# Reviewing a minibinder interface on Ycf3

The binder covers a largely helical surface of Ycf3, a photosystem I assembly protein from Microcystis aeruginosa. Aromatic and aliphatic side chains lie there alongside amides and charged groups. All structures and outcomes here are computed, and none has been measured.

Target sequence: MAYLNRGVLYYHQQQEPDLALSDYNQAININPREAQAYANRGVLYYYRQEREKAIRDLRQAAELFRQQGDAFYEEIMKVLRELGAV

Starting binder, 94 residues: MSEEERESEEEAEEILKEAKKKMKELEKELRKETPDPEKIRELFRELRRLLRRMERILRRASHHHHHPHVNNDYTRFSLELLRVAIAYRRLRSR

Modelled complex:
């Protein structure tokens, strides 16, 4: 299993999840209506096993995309349906 | 558009083409009556690797602020992968 773990883990230090979370938090602080930042943070929260935070962010992104008439609304709704959160 | 920006966009397009092919292969395997769990795990690993490569492109581009469609493509890819991952977990939990 070392080869498989190495293939998955060998570059976590270059693309650390905490740095990505910090980037999304900063984007939202600068523009609280930046729907894409909520969507990306929601995906990150899901992979960190923070399901409730993921759903909260994905719902916020969906509402913002809906208000903006953005096609990403339908993509996020597909994810929310899969999560059972719609 | 600079040569560096054009090379970054071409790299992202190549990543997306490969990701699309791998995603189709994953969805096809998931629809099988008896999906191979080792093949599914390998395909998820490959897709996550492709997503991380796009993240590196985006971090390089942040100094230039010239790649809005790479940002959109990354978000679409990550949402599609997440949806499929959730669907797979539900199938396994039955």

The binder initially meets this surface mainly through helix 3, with helix 2 adding a salt bridge from Arg59 to target Asp23. Each variant is compared with the baseline, the best design up to that point, beginning with the starting binder. Substitutions are always in the binder, and target residues are marked as such.

## Helix 3 and the surface from target Phe72 to Leu83

The first variant combines Arg48 to Glu, Asn72 to Leu and Arg83 to Tyr, and is predicted to weaken binding greatly. In the baseline, Arg48 has no lasting contact, Asn72 rests on target Phe72, and Arg83 lies along target Lys78 and Glu82. Losing positive charge near that glutamate may hurt, but the variant cannot be placed reliably on the target, so its contacts are unknown.

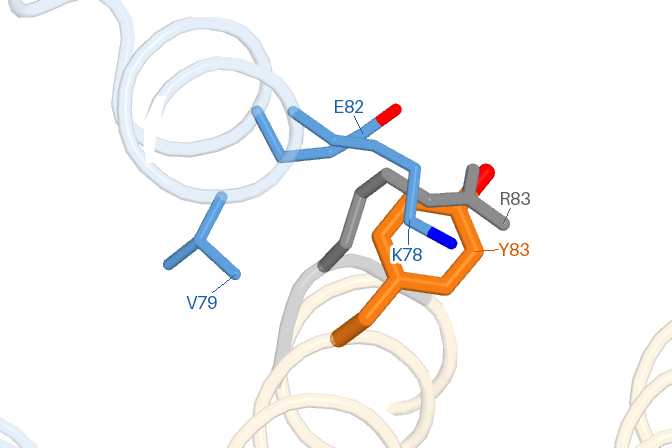
Arg83 to Tyr beside target Lys78, Val79 and Glu82, with the old side chain gray, the new one orange and target residues blue. In every panel, a dashed line is a polar contact in that particular model; a bond that most other predictions lack is treated as absent in the text.

With Leu81 to Phe, Leu82 to Glu and Arg90 to Leu, predicted affinity decreases sharply. Leu81 only grazes target Tyr47, but Leu82 sits among target Val43, Tyr46, Tyr47 and Val79, an unwelcoming place for a carboxylate. The salt bridge from Arg90 to target Glu82 is also sacrificed. Either could explain why no dependable binding mode emerges.

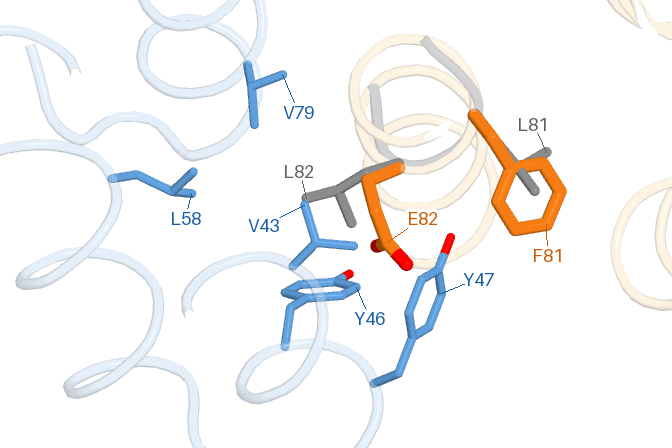
Leu82 to Glu and Leu81 to Phe, overlaid on the baseline pose near target Val43, Tyr46, Tyr47 and Val79.

Arg56 to Tyr, Arg59 to Lys and Arg83 to Gln come out far behind in the prediction, with the complex left uncertain. Arg56 only brushes target Gln14, and lysine could in principle keep the bridge from position 59 to target Asp23. Glutamine, like tyrosine earlier, removes the charge at 83, though neither is tested alone.

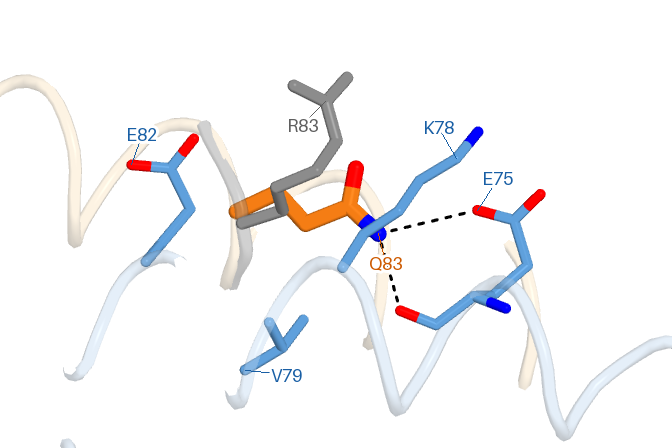
Arg83 to Gln near target Glu75, Lys78, Val79 and Glu82.

The modelled interaction gets much weaker with Arg76 to Met, Ile86 to Trp and Arg90 to His. Arg76 originally leans on target Phe72, while Ile86 fits against target Tyr46, Glu82 and Leu83. Tryptophan may be too large there, and a mostly neutral histidine is a poor replacement in the Arg90 salt bridge. No reliable arrangement is available to check either idea.

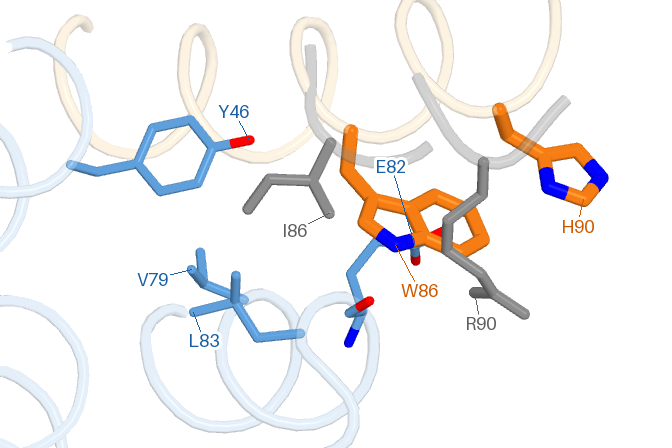
Ile86 to Trp and Arg90 to His, overlaid on the baseline pose beside target Tyr46, Glu82 and Leu83.

Pairing Thr75 to Glu with Ile86 to Leu also brings a large drop in predicted affinity. Thr75 hydrogen-bonds to target Gln36 and Asn40 and touches target Phe72, a close fit that a longer, charged side chain probably disrupts. Leucine keeps position 86 hydrophobic but changes its branching. With the variant's placement unresolved, their effects cannot be separated.

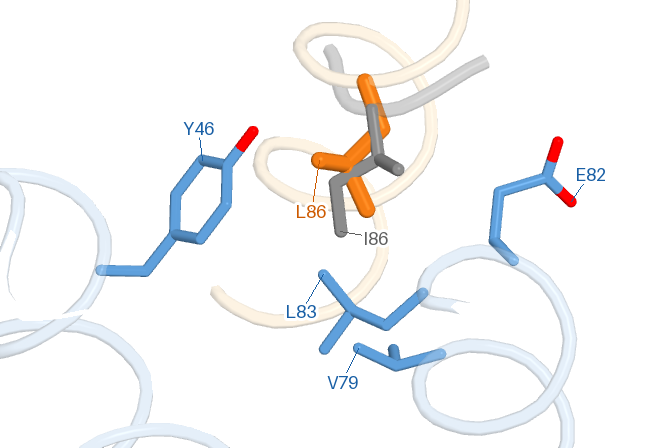
Ile86 to Leu, overlaid on the baseline pose near target Tyr46, Val79, Glu82 and Leu83.

## The middle of helix 3 and neighbouring helix 2

Arg45 to Leu with Ser78 to Met is predicted to weaken binding. Position 45 stays out of steady contact. Ser78 hardly reaches target Val43, whereas methionine lies against it and target Tyr11 and His12. Elsewhere, Ala87 leaves target Glu82, Arg83 gains a salt bridge to it, and Arg90 trades its own bridge for a hydrogen bond to that residue's backbone. This rearrangement may outweigh the added packing.

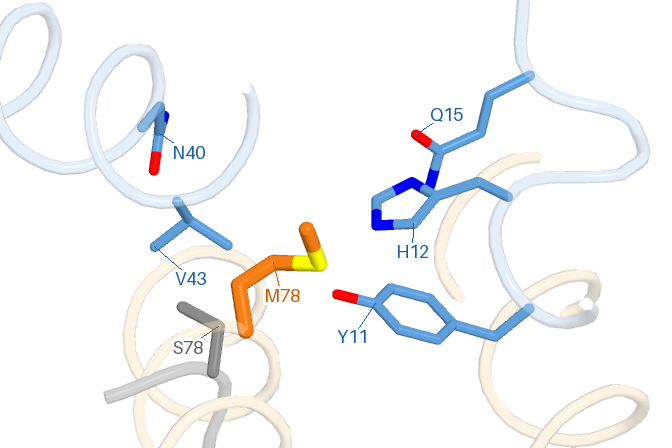
Ser78 to Met among target Tyr11, His12, Asn40 and Val43.

Predicted affinity falls steeply with Arg49 to Phe, Arg56 to Ser and Leu79 to Phe, and the binder finds no convincing placement. The two arginines have little or no target contact, while Leu79 nestles against target Phe72, Ile76 and Val79. Crowding by the rigid ring is a plausible cause, even though it is hydrophobic.

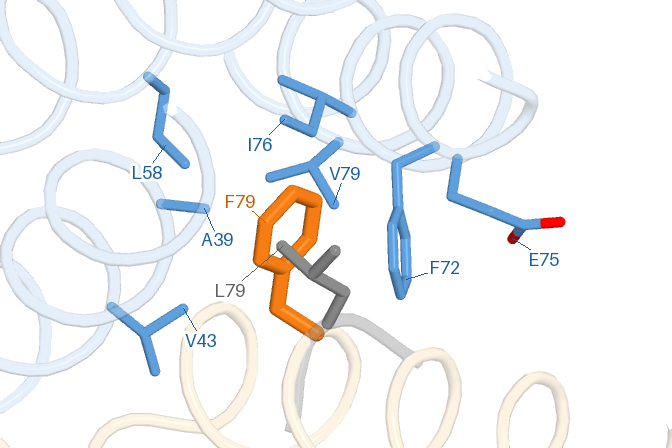
Leu79 to Phe, overlaid on the baseline pose near target Phe72, Ile76 and Val79.

Arg59 to Asn together with Tyr74 to Met comes out behind in the prediction. Asparagine gives up the salt bridge to target Asp23 and only skims target Leu9 and Gln13. Methionine settles against target Val8 and His12, where tyrosine had faint contact with target Tyr24 and Asn40. Binder Leu51 and Ser78 also reach target His12, and Glu55 meets target Gln13, but these gains apparently do not compensate.

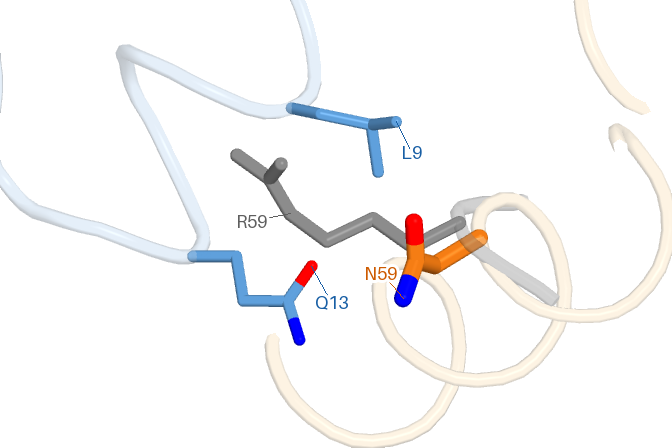
Arg59 to Asn near target Leu9 and Gln13, with the baseline binder overlaid on the new pose.

Glu55 to Asp, Leu79 to Arg and Arg90 to Val make the modelled interaction far weaker, leaving no trustworthy complex. Glu55 has no steady partner in the baseline. The likelier problems are a charge in the hydrophobic site of Leu79 and the loss of the bridge from Arg90 to target Glu82.

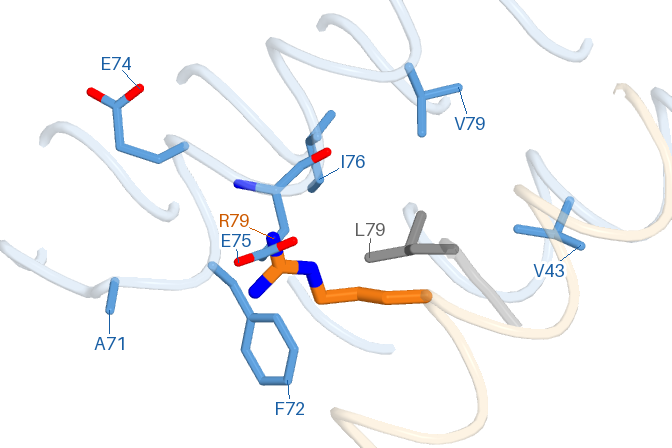
Leu79 to Arg, overlaid on the baseline pose near target Phe72, Glu75, Ile76 and Val79.

A large predicted loss of affinity follows Asn71 to His, Tyr74 to Phe and Leu79 to His. Asn71 makes a backbone hydrogen bond with target Gln36, which histidine need not prevent, and Tyr74 is only lightly engaged. A polar ring replacing Leu79 is the most obvious mismatch, although the binding mode is too uncertain to confirm it.

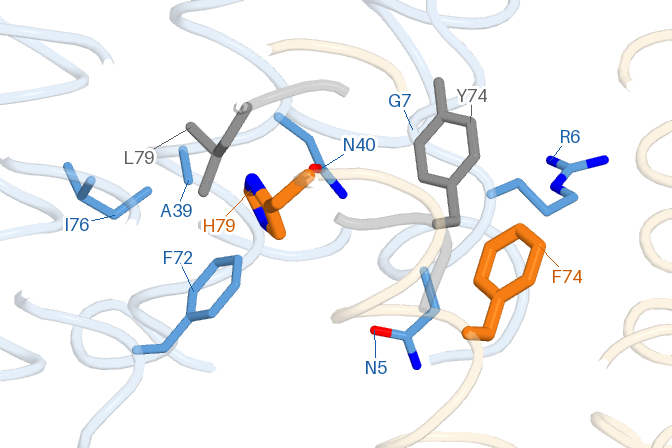
Leu79 to His and Tyr74 to Phe near target Asn5, Asn40, Phe72 and Ile76.

The variant with Tyr74 to His and Leu79 to Tyr likewise finishes far behind in the prediction, without a settled position on the target. Since Tyr74 makes only glancing contacts, suspicion again falls on 79. Every replacement tried there is bulkier or more polar than leucine, though each comes with other substitutions.

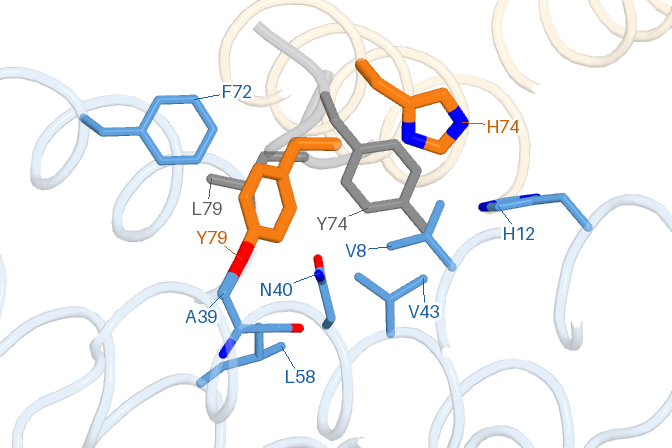
Leu79 to Tyr and Tyr74 to His near target Val8, His12, Val43 and Phe72.

Arg59 to Asn, Arg76 to Lys and Arg90 to Met are predicted to weaken binding severely. Lysine keeps the charge beside target Phe72, but the other substitutions remove the salt bridges to target Asp23 and Glu82. Losing both anchors may be why the complex becomes ill-defined.

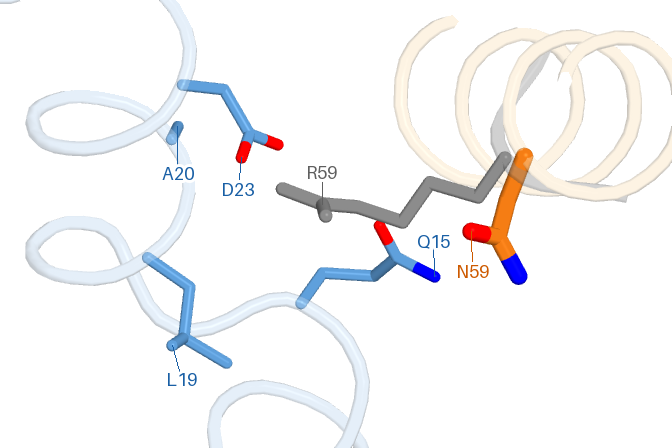
Arg59 to Asn, overlaid on the baseline pose near target Gln15, Leu19, Ala20 and Asp23.

With Arg49 to Asn, Arg52 to Lys and Ser78 to Arg, predicted affinity decreases greatly and no clear pose remains. Arg49 has no stable partner, and Arg52 just brushes target His12 and Gln15. As with methionine, a long side chain replacing the small Ser78 may obstruct the approach to target Val43.

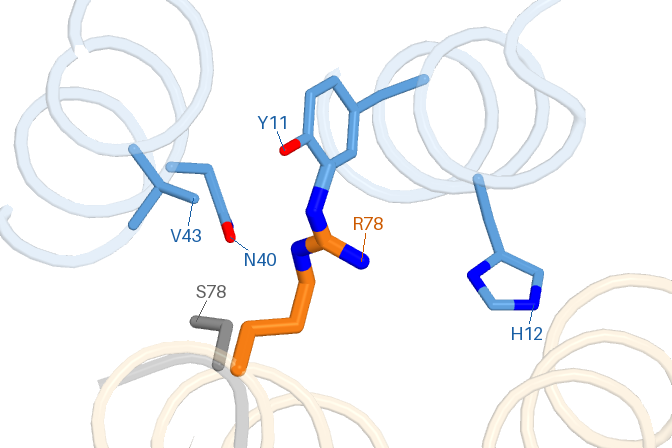
Ser78 to Arg among target Tyr11, His12, Asn40 and Val43.

## The two ends of helix 3

His63 to Lys, Asn72 to Arg and Arg76 to Met are together predicted to strengthen binding. Position 63 remains without steady contact. Arg72 keeps the asparagine's contact with target Phe72 and adds a salt bridge to target Asp70. Met76 also stays against that ring while reaching target Glu75. The binder shifts, and Leu79 parts from target Phe72. A new charge pair beside nonpolar packing plausibly explains the gain, though no substitution is isolated. All three enter the baseline.

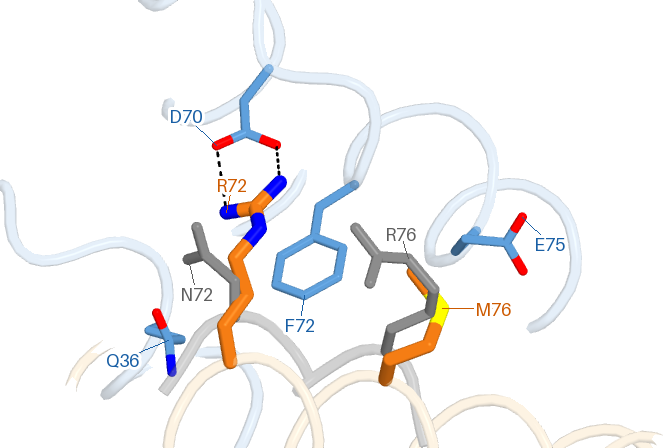
Asn72 to Arg and Arg76 to Met beside target Gln36, Asp70, Phe72 and Glu75.

Adding Ala87 to Ile and Arg90 to Lys increases predicted affinity again. Alanine makes only marginal contact with target Glu82 in this baseline, and the larger isoleucine rests against it. Lysine preserves the salt bridge to that glutamate and also hydrogen-bonds to its backbone. The pose moves: Leu79 loses target Val79, but His66 meets target Met1, Asn71 hydrogen-bonds to target Asn5, and Tyr74 lies against target Val8. The benefit may therefore be spread across the interface. Both substitutions are carried forward.

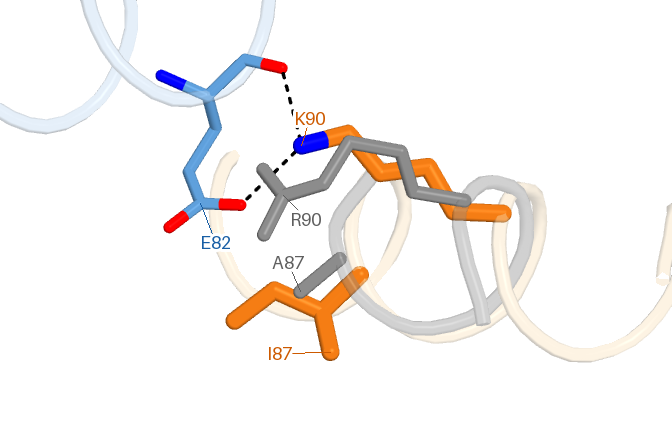
Arg90 to Lys and Ala87 to Ile beside target Glu82.

## The patches around target His12 and Glu82

Tyr74 to Phe, Leu81 to Phe and Ile87 to Ala weaken the modelled interaction. Tyr74 now lies against target Val8 and His12 and hydrogen-bonds to the histidine. Phenylalanine keeps the packing but loses that bond. Position 81 still only grazes target Tyr47, and Ala87 still touches target Glu82. Leu79 regains target Val79, while Asn71 loses its bond to target Asn5. The missing hydrogen bonds are a reasonable explanation.

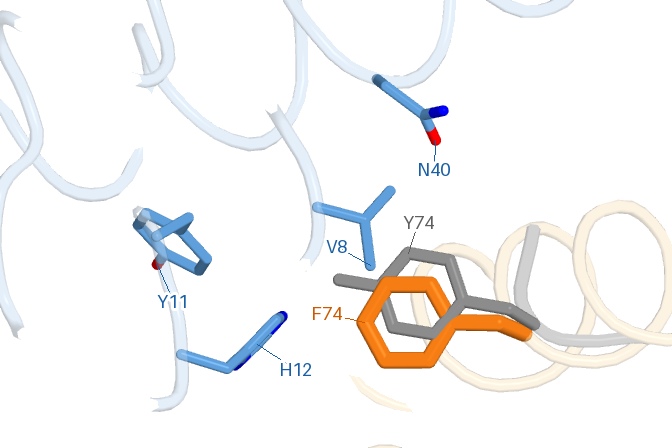
Tyr74 to Phe beside target Val8, Tyr11, His12 and Asn40.

Arg59 to His with Ile86 to Val leaves predicted affinity essentially unchanged, and the baseline is kept. Histidine loses the arginine's current contact with target Leu9 and hydrogen bond to target Gln13, suggesting these are dispensable. Valine, β-branched like isoleucine, still meets target Tyr46, Glu82 and Leu83.

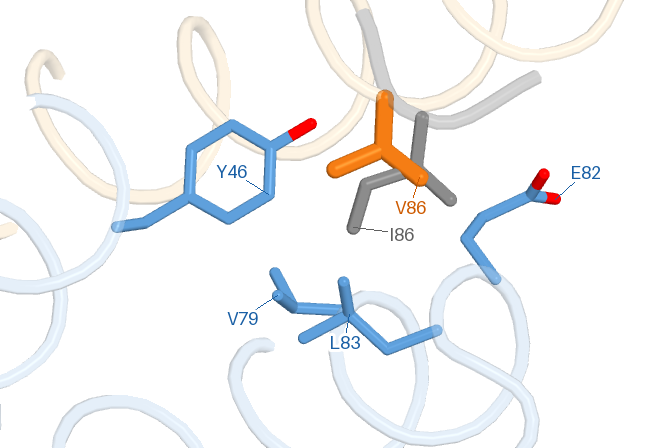
Ile86 to Val against target Tyr46, Val79, Glu82 and Leu83.

Tyr74 to Phe, Thr75 to Val and Ile86 to Val come out behind in the prediction. Val86 again keeps its partners, although Leu82 loses target Tyr47. Phe74 and Val75 retain packing but lack hydroxyls, so the hydrogen bonds to target His12, Gln36 and Asn40 disappear. Because Val86 was tolerated in the preceding variant, those polar losses are the likelier cause.

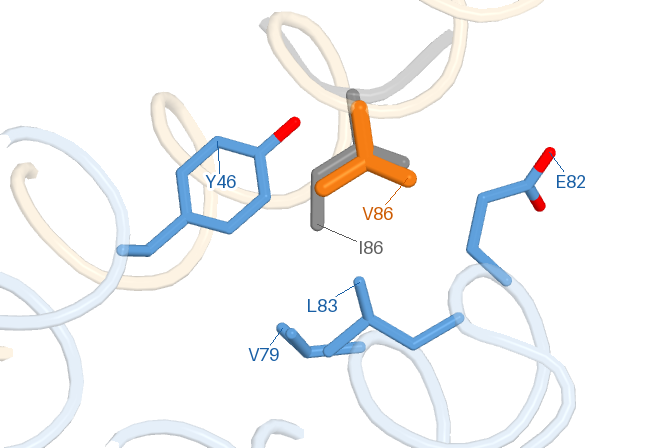
Ile86 to Val near target Tyr46, Glu82 and Leu83.

Tyr74 to Phe, Glu80 to Lys and Ile87 to Ala are predicted to weaken binding greatly. Lys80 replaces a like-charge encounter with target Glu75 by a salt bridge, Arg83 also bridges to that glutamate, and Leu58 meets target Leu9. However, Phe74 loses the bond to target His12, Ala87 scarcely reaches target Glu82, and His66 leaves target Met1. These contacts do not readily explain so large a drop.

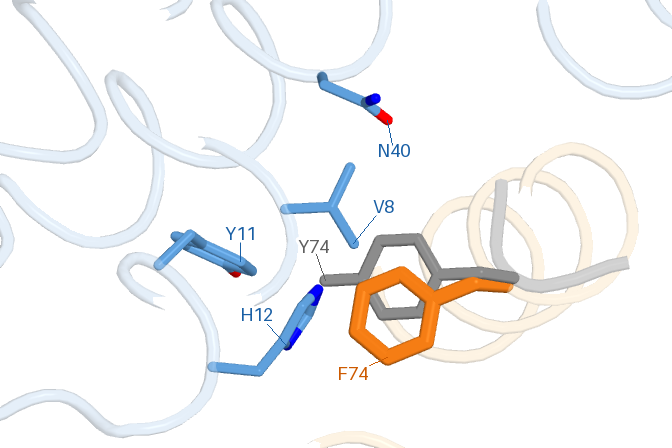
Tyr74 to Phe near target Val8, Tyr11, His12 and Asn40.

## What the Ycf3 surface asks of a binder

The best design carries His63 to Lys, Asn72 to Arg, Arg76 to Met, Ala87 to Ile and Arg90 to Lys. It comes out far ahead of the starting binder in the prediction, with a confidently modelled interface.

Its sequence: MSEEERESEEEAEEILKEAKKKMKELEKELRKETPDPEKIRELFRELRRLLRRMERILRRASKHHHHPHVNRDYTMFSLELLRVAIIYRKLRSR

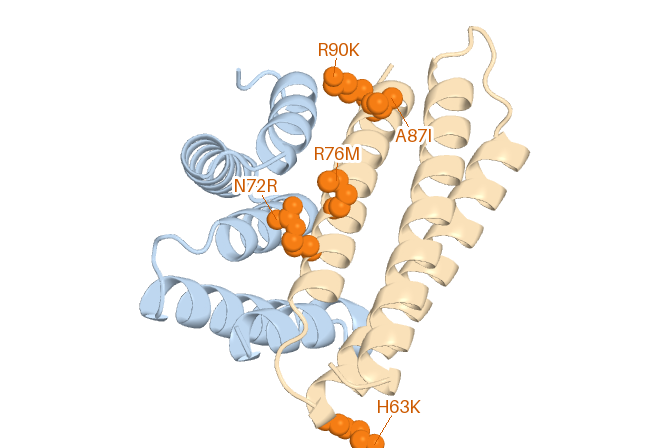
The whole final complex, with the target pale blue, the binder pale orange and side chains that differ from the start as orange spheres.

The predictions favor an aliphatic core on helix 3: Leu79 against target Ile76, Leu82 among target Val43, Tyr46, Tyr47 and Val79, and isoleucine or valine at 86. Met76 over target Phe72 and Ile87 beside target Glu82 extend that packing.

Around the core, they favor positive side chains near the target's acids, with Arg72 at target Asp70, and Lys90 and Arg83 at target Glu82, which Arg31 from helix 1 also reaches. They also favor keeping the hydroxyls of Tyr74, for target His12, and Thr75, for target Gln36 and Asn40.

Variants fare worse in the predictions when they put rings or charges into the core, lengthen Ser78, or neutralize position 83 or 90. These lessons come from combined substitutions, so each is an inference. Extra packing or a new salt bridge does not ensure higher predicted affinity when existing contacts are lost along the way.